# Side-chain swaps in a minibinder for a BglG family antiterminator

A tyrosine on one of the target's helices, with an isoleucine and a histidine a turn away, gives this site its signature: a patch of rings and hydrocarbon amid charged side chains. The target is a BglG family transcriptional antiterminator from Bacillota, possibly just one domain of it.

Target sequence: MIIQRILTNNAVIIQNSNGKEQIVCGKGIGYKKHIGDKIDENIVNQVFVLTRNGLTKQLEELLYDIPIEYVQISNQIIEIAKLDLGRKLNESLLITLSDHLYQSISQFLDGVNLANAFLFDIKQFYEVEYEVGLKALALIEKKLKVKLPEAEAANIALHLVNAGNDDSTLEEIYTMTKIIQSITNIIRHYFSIEFDVKSAYYYRFIVHLKYFARRVLEHKQYHEDDLDLLEIVKTKYKNSYGCVCKIEEFMKKKYDYKLTDEEMQYLTIHIQRVVYKTIKD

Starting binder sequence: MEEIFQIIKELFRDAGGNTKELRFLLAIIIKVLDRYEKQMSEEEIDRFEDLQIEILDRLRENQ

In silico complex, binder last:
């Protein structure tokens, strides 16, 4: 393993047998070394191999600006997330989470109050990701001796949500969360209710809203032509349909998004079910 | 009502991912509820309405 570049005393770039560059970490691995030297394999404690084109280069560029320990902690958080979420996470998460943690911890140490306007909503809408965020805070306290507020767990959770969605940016995830919050608030006010946030009916409704909000941002709409179903839904579920008309007005005004008949039908049925169970119970 | 529910449930299982059949089953459930709701117990209504949500879940998964 031959050093191609020296990043820090503790991180170097080598080229593997496939011609791909790897970032290799170890205490003192780059100290008093030069390009062309062999690494001391006995002191290697971590190797980063990113398979997507250009990600290793992006990580190299990040390491000029941030300490390597933020990348190492982010990698540990990502391993926890893979186990707890049970799904693929975009490899770019290592870069974006590392940059986020450096900025947020630096701001916190400078006395900035870390906040998240959607903390309550994130705890409800992204519960599993939020729990991983709490585990991340515990790991950061153990490794860096910094006790971050639970708002930062919510910030980390949104990075995890974004990493499970290859087509989304973090800004889009914030917008999706705002859409879901706005819709649930419209329903609460229209029916004068509070949701039972622990019920399976609420959970399934939130899953539907996540899907809906994503399609709004992607500008994809359902292909549907069944006008008979619309009239059936309007007639049977008139009050819930009235609520969906208010949601339609909000979505058009705020997001310039016109709901399709299919979207209105499915929202009406979902709202009818979740509201009925909330009122009955 | 039990016989109607079992027929719809079997049709739902047999529909698989067919969007037109799933939407047709939604229409059937709504019409059954609209016509017979006053004759149905709360438990029977719950079963039909739960099935509506199961159908919507499958429609979402097909997208």
């Amino acid at each position: 393993m031959i050093i191609q570049r020296i990043l820090t005393n503790n991180a170097v770039i080598i080229q593997n047998s496939n011609g791909k560059e790897q970032i290799v970490c170890g205490k003192g691995i780059g100290y008093k070394k030069h390009i062309g030297d062999k690494i001391d394999e006995n002191i290697v404690n971590q190797v980063f191999v990113l398979t997507r084109n250009g990600l290793t280069k992006q990580l190299e560029e990040l390491l000029y600006d941030i300490p390597i320990e933020y990348v190492q902690i982010s990698n540990q958080i990502i391993e926890i997330a893979k186990l707890d979420l049970g799904r693929k996470l975009n490899e770019s998460l290592l870069i974006t989470l590392s940059d986020h943690l450096y900025q947020s911890i630096s701001q916190f140490l400078d006395g900035v109050n870390l906040a998240n306007a959607f903390l309550f909503d994130i705890k409800q809408f992204y519960e599993v990701e939020y729990e991983v965020g709490l585990k991340a805070l515990a790991l950061i306290e153990k490794k860096l001796k910094v006790k971050l507020p639970e708002a930062e767990a919510a910030n980390i959770a949104l990075h995890l949500v974004n990493a499970g969605n290859d087509d989304s940016t973090l800004e889009e995830i914030y917008t999706m969360t705002k859409i879901i919050q706005s819709i649930t608030n419209i329903i609460r006010h229209y029916f004068s209710i509070e949701f039972d946030v622990k019920s399976a009916y609420y959970y399934r409704f939130i899953v539907h809203l996540k899907y809906f909000a994503r399609r709004v941002l992607e500008h994809k709409q359902y292909h549907e032509d069944d006008l008979d179903l619309l009239e059936i839904v309007k007639t049977k579920y008139k009050n819930s349909y009235g609520c969906v008309c208010k949601i339609e007005e909000f979505m058009k005004k705020k997001y310039d998004y016109k709901l399709t008949d299919e979207e209105m039908q499915y929202l009406t049925i979902h709202i009818q079910r979740v509201v009925y169970k909330t009122i009955k119970d | 009502m039990e016989e109607i529910f079992q027929i719809i449930k079997e049709l739902f299982r047999d529909a698989g991912g067919n969007t037109k059949e799933l939407r047709f089953l939604l229409a059937i459930i709504i019409k059954v509820l609209d016509r017979y709701e006053k004759q149905m117990s709360e438990e029977e209504i719950d079963r039909f309405e739960d099935l509506q949500i199961e159908i919507l879940d499958r429609l979402r998964e097909n997208q």

The binder is a helical protein of 63 residues, and every residue numbered above 200, including that tyrosine, Tyr266, belongs to the target. Each variant is built on and compared with the template, meaning the best design so far. All structures and outcomes here come from computation, and none has been measured in the laboratory.

## Variant 1

Problem: Glutamine goes in place of Glu42, which forms a salt bridge with the target's Lys280, and tyrosine in place of Leu56, which rests against Tyr266, Ile269 and His270. How do these helix 3 swaps fare?

Solution: The variant comes out far behind in the prediction, with no reliable binding geometry, and is dropped. Tyrosine may be too bulky for the leucine's space, but the lost charge could also matter.

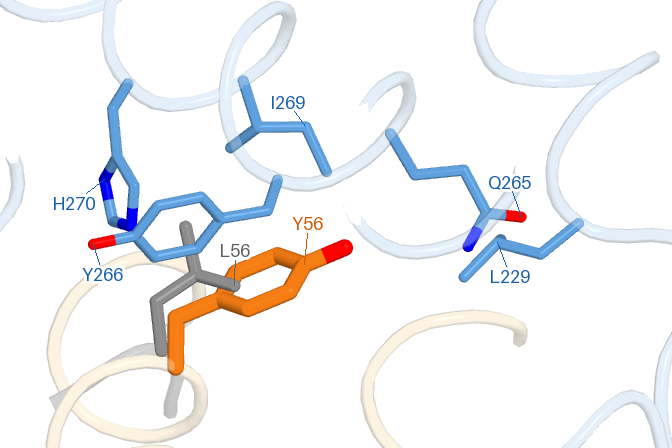
Tyrosine (orange) in place of Leu56 (gray), with target residues including Tyr266, Ile269 and His270 in blue. Dashes in these pictures mark polar contacts in a single prediction; the discussion ignores those that don't recur across predictions.

## Variant 2

Problem: Lys31 on helix 2 touches Ile232, while Ile53 on helix 3 lies against Arg204, His270 and Arg273. What happens with leucine in place of Lys31 and tyrosine in place of Ile53?

Solution: This is a far poorer predicted binder, so the template stands. The variant cannot be placed on the target with confidence. Crowding at position 53 is plausible, though neither swap is tested alone.

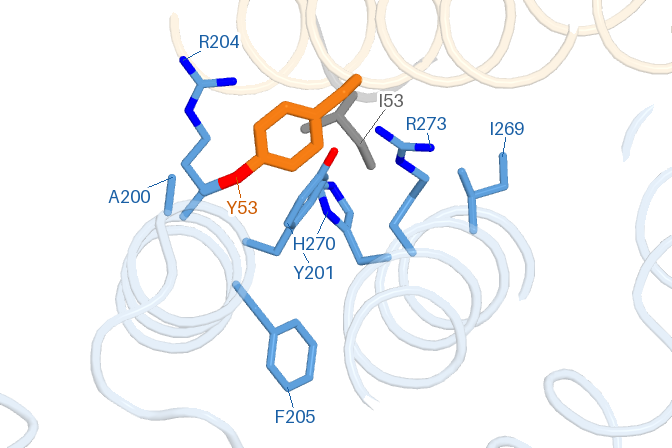
Tyrosine in place of Ile53, near the target's Arg204, His270 and Arg273.

## Variant 3

Problem: Glu37 on helix 2 pairs with Lys236, and Leu59 on helix 3 leans on Tyr266. What follows from glutamine in place of Glu37 and methionine in place of Leu59?

Solution: The pair is expected to reduce affinity and is discarded. No dependable bound arrangement emerges. The cost could lie in removing a salt bridge, in methionine's greater flexibility, or in both.

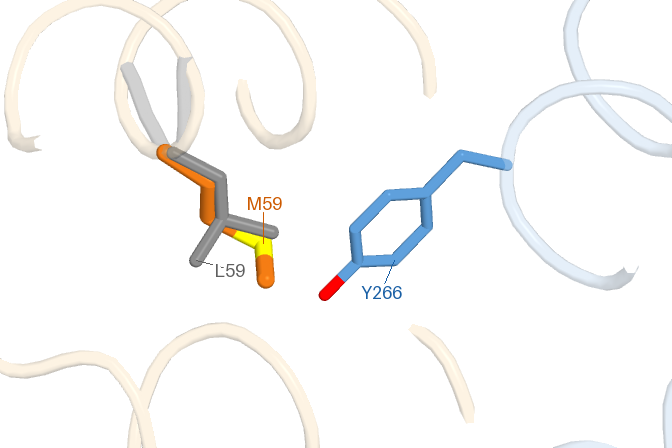
Methionine in place of Leu59, beside the target's Tyr266.

## Variant 4

Problem: Asp34 on helix 2 sits against Lys236. What does glutamate in place of Asp34 do?

Solution: The prediction hardly moves, and aspartate stays. Glutamate only grazes Thr235 and Lys236, suggesting that its extra reach finds nothing useful.

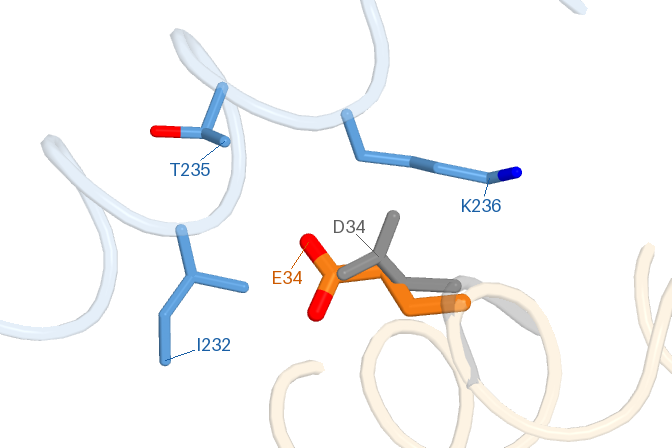
Glutamate in place of Asp34, with the target's Ile232, Thr235 and Lys236.

## Variant 5

Problem: Leu59 contacts the ring of Tyr266. How does phenylalanine in place of Leu59 compare?

Solution: It comes out about level with the template and is not kept. Phenylalanine meets the same tyrosine, so either hydrophobic side chain seems able to supply this contact.

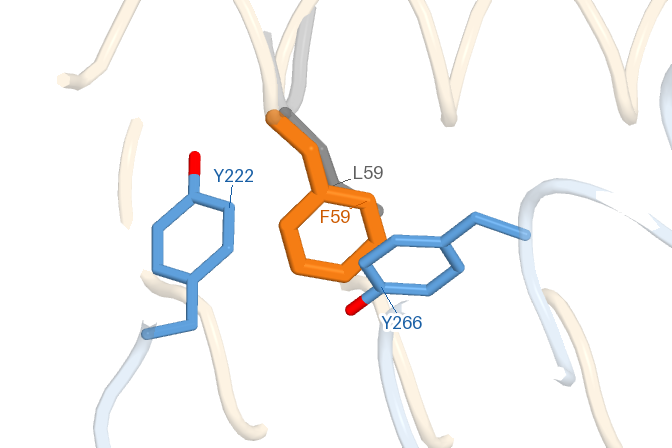
Phenylalanine in place of Leu59, with the target's Tyr222 and Tyr266.

## Variant 6

Problem: Glu49 on helix 3 lies along Arg273 and forms a salt bridge with it. What is the effect of methionine in place of Glu49?

Solution: Predicted binding is about the same, and glutamate remains. Methionine nestles against Gln272, Arg273 and Tyr276, while the binder's Arg23 gains a salt bridge to Asp226. These contacts may offset the lost charge pair.

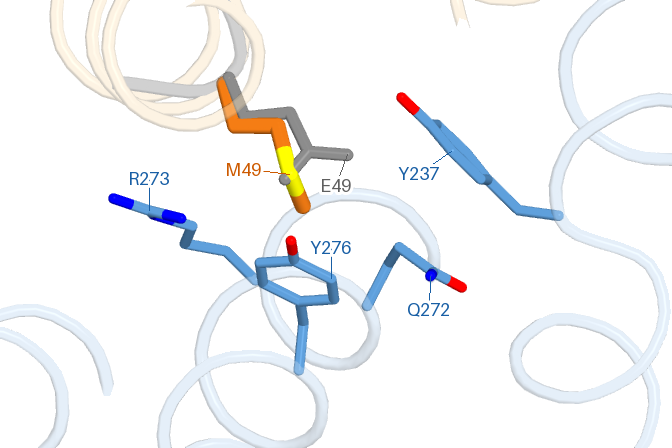
Methionine in place of Glu49, near the target's Gln272, Arg273 and Tyr276.

## Variant 7

Problem: Leu56 occupies the patch formed by Tyr266, Ile269 and His270. What comes of threonine in place of Leu56?

Solution: The swap is expected to reduce affinity sharply and is rejected. The modelled binder has no convincing position on the target. Threonine is shorter and more polar, and probably leaves the patch poorly covered.

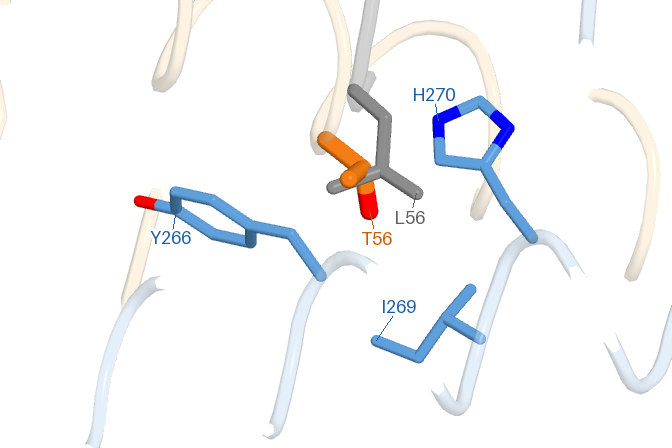
Threonine in place of Leu56, with the target's Tyr266, Ile269 and His270.

## Variant 8

Problem: Gln63, at the binder's tail beyond helix 3, touches Tyr211 and Tyr222. How does arginine in place of Gln63 fare?

Solution: It comes out ahead in the prediction and becomes the template. Arg63 keeps the Tyr222 contact, makes backbone hydrogen bonds with Arg215 and Tyr222, and forms salt bridges to Glu224 and Glu262. The binder's Arg23 also settles against Glu224. A long, positive side chain likely suits this acidic corner better than a neutral amide.

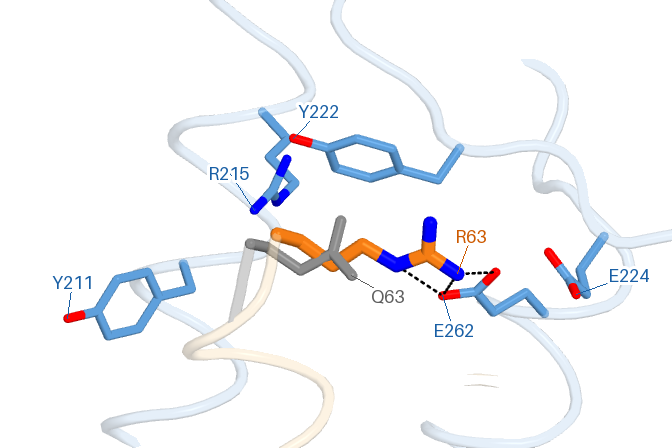
Arginine in place of Gln63, near the target's Arg215, Tyr222, Glu224 and Glu262.

## Variant 9

Problem: Glu37 makes a salt bridge with Lys236. What results from aspartate in place of Glu37?

Solution: Expected affinity is essentially unchanged, so the template keeps glutamate. The shorter acid still pairs with Lys236, perhaps because the flexible lysine can accommodate either length.

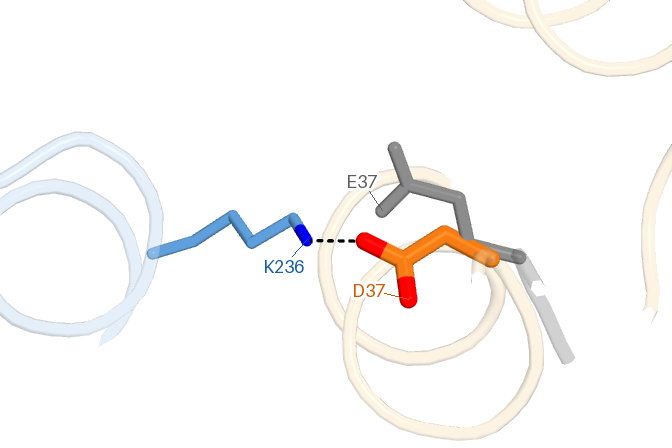
Aspartate in place of Glu37, beside the target's Lys236.

## Variant 10

Problem: Arg23 on helix 2 rests on Glu224 and Leu229 and hydrogen bonds to Gln265 and Tyr266. What happens with glutamate in place of Arg23?

Solution: A much poorer predicted binder results, and arginine stays. No trustworthy complex is found. Glutamate cannot donate hydrogen bonds as arginine does, and nearby Glu224, Asp226 and Glu262 probably repel it.

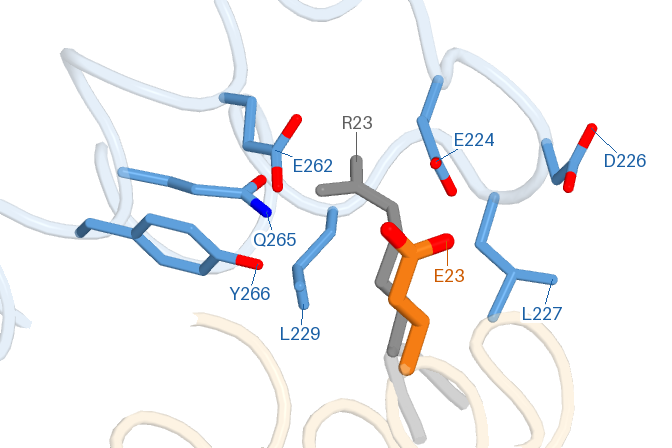
Glutamate in place of Arg23, near the target's Glu224, Asp226, Glu262, Gln265 and Tyr266.

## Variant 11

Problem: Arg60, late in helix 3, lies against Tyr211. How does lysine in place of Arg60 compare?

Solution: The variant falls far behind in the prediction and is set aside. Its placement on the target is uncertain. Lysine preserves the charge, and the contacts do not explain so large a loss.

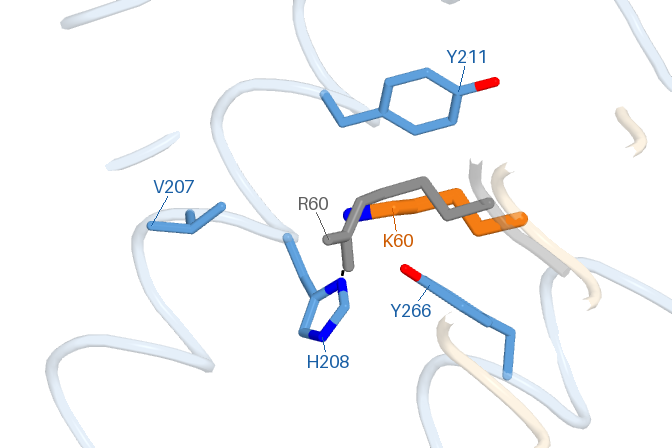
Lysine in place of Arg60, near the target's Val207, His208 and Tyr211.

## Variant 12

Problem: Asp57 on helix 3 makes glancing contact with Arg204. What does glutamate in place of Asp57 do?

Solution: This swap is expected to enhance affinity and joins Arg63 in the template. Glu57 forms a salt bridge with Arg204, probably because the added methylene brings its charge within reach. The gain comes even though Arg63 loses its bridge to Glu224.

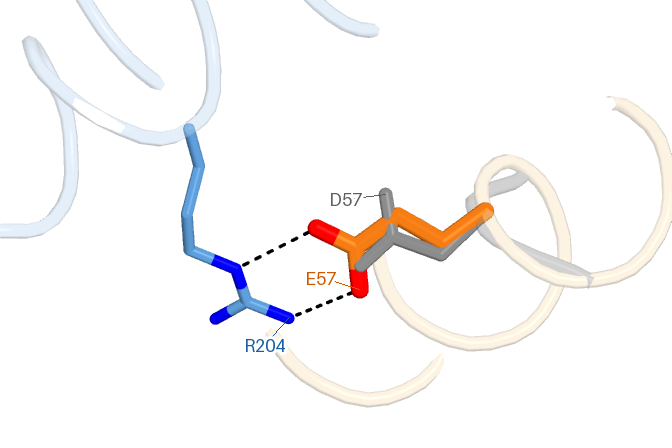
Glutamate in place of Asp57, beside the target's Arg204.

## Variant 13

Problem: On helix 3, Glu54 brushes Arg204, while Arg60 touches Tyr211 and shares a backbone hydrogen bond with it. What follows from aspartate in place of Glu54 and glutamate in place of Arg60?

Solution: The variant is a better predicted binder, and both swaps enter the template. Asp54 forms a salt bridge with Arg204, and Glu60 forms one with Arg215 while staying against Tyr211. Elsewhere, the binder's Thr19 meets Glu224 and Arg23 pairs with Asp226. Better charge matching is the likely reason, but neither swap can be credited separately.

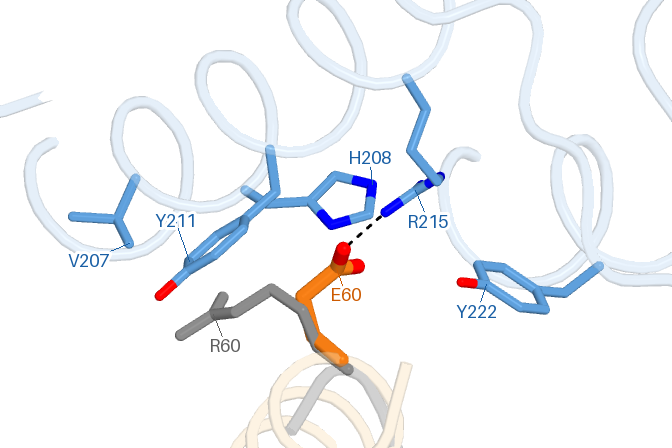
Glutamate in place of Arg60, near the target's Tyr211 and Arg215.

## Variant 14

Problem: Ile7 on helix 1 has no lasting target contact, whereas Leu56 sits on Tyr266, Ile269 and His270. What comes of glutamate in place of Ile7 and isoleucine in place of Leu56?

Solution: The prediction is roughly a tie, and neither swap is kept. Glu7 does not engage the target, and Ile56 retains the leucine's partners. Ile53 picks up Ile269 and Glu60 picks up His208, while Arg23 loses its bridge to Asp226. Isoleucine seems to cover the patch much as leucine does.

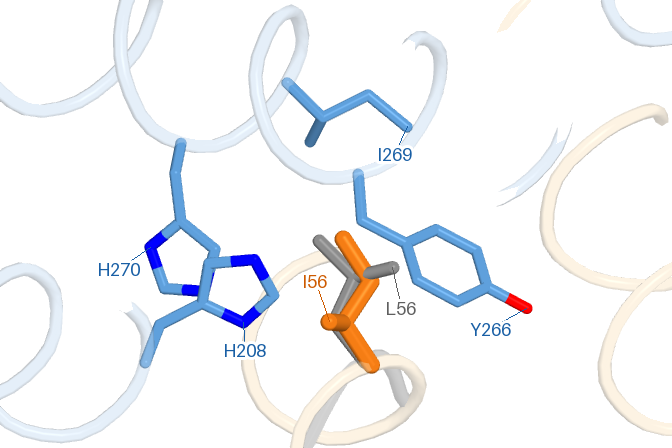
Isoleucine in place of Leu56, with the target's His208, Tyr266, Ile269 and His270.

## Variant 15

Problem: Within helix 3, Asp50 pairs with Arg273, and Gln52 hydrogen bonds to Tyr237 and touches Ile269. How do proline in place of Asp50 and glutamate in place of Gln52 fare?

Solution: Little changes in predicted binding, and the template stands. Pro50 only skims Tyr201 and Arg204. Glu52 keeps the glutamine's contacts, presses against Tyr237 and Arg273, and forms a salt bridge to Arg273, which no longer pairs with positions 46 and 50. Ile30 gains contact with Ile269 and Ile53 with Tyr201, but Arg63 sits near the like-charged Arg215. Gains may balance losses, including any helix strain from proline.

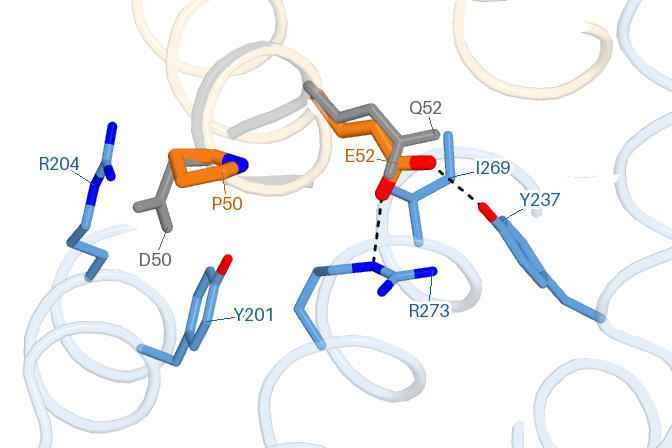
Proline in place of Asp50 and glutamate in place of Gln52, near the target's Tyr201, Arg204, Tyr237 and Arg273.

## Variant 16

Problem: The template's Leu56 still contacts Tyr266, Ile269 and His270. What does isoleucine in place of Leu56 do by itself?

Solution: It comes out neither ahead nor behind in the prediction, and leucine remains. Ile56 touches the same residues, and the binder's Leu26 gains contact with Tyr266. Since isoleucine and threonine both branch at the beta carbon, threonine's result probably reflects its size or polarity more than its branching.

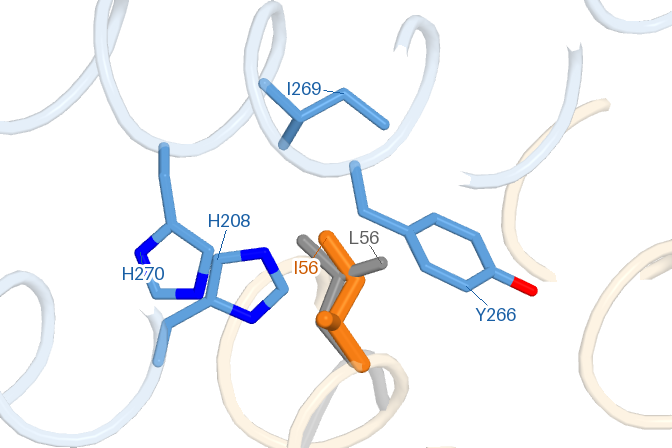
Isoleucine in place of Leu56, near the target's Tyr266, Ile269 and His270.

## The final design and what the target favors

The best design is variant 13, a far better predicted binder than the start, with a confidently modelled interface. It carries aspartate in place of Glu54, glutamate in place of both Asp57 and Arg60, and arginine in place of Gln63.

Final binder sequence: MEEIFQIIKELFRDAGGNTKELRFLLAIIIKVLDRYEKQMSEEEIDRFEDLQIDILERLEENR

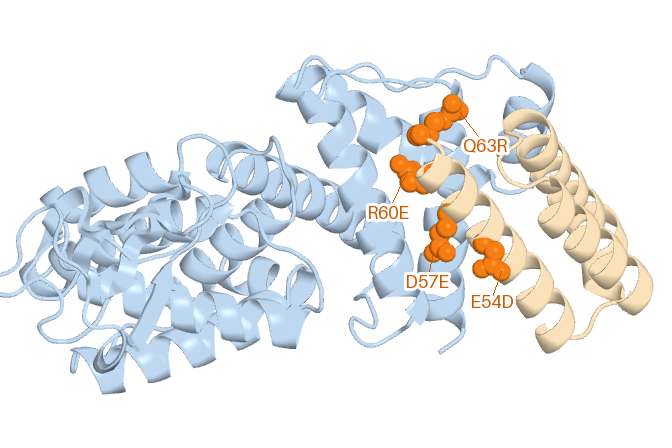
The final complex, with the target in pale blue, the binder in pale orange and the side chains that differ from the start as orange spheres.

The predictions favor a hydrophobic center on helix 3, with leucine or isoleucine at position 56 against Tyr266, Ile269 and His270, flanked by Ile53 and by leucine or phenylalanine at 59.

Around that center they favor complementary charges: acids at 54 and 57 for Arg204, glutamate at 60 for Arg215, and arginines at 23 and 63 toward the acidic region of Glu224, Asp226 and Glu262. The choices at 54 and 60 are supported only as a pair. Positions 34 and 37 accept either acid near Lys236, and 49 accepts glutamate or methionine.

The predictions argue against threonine at 56, glutamate at 23 and lysine at 60. Tyrosine at 53 or 56 also looks best avoided, though each is tried only alongside another swap, and so does the combination of glutamine at 37 with methionine at 59.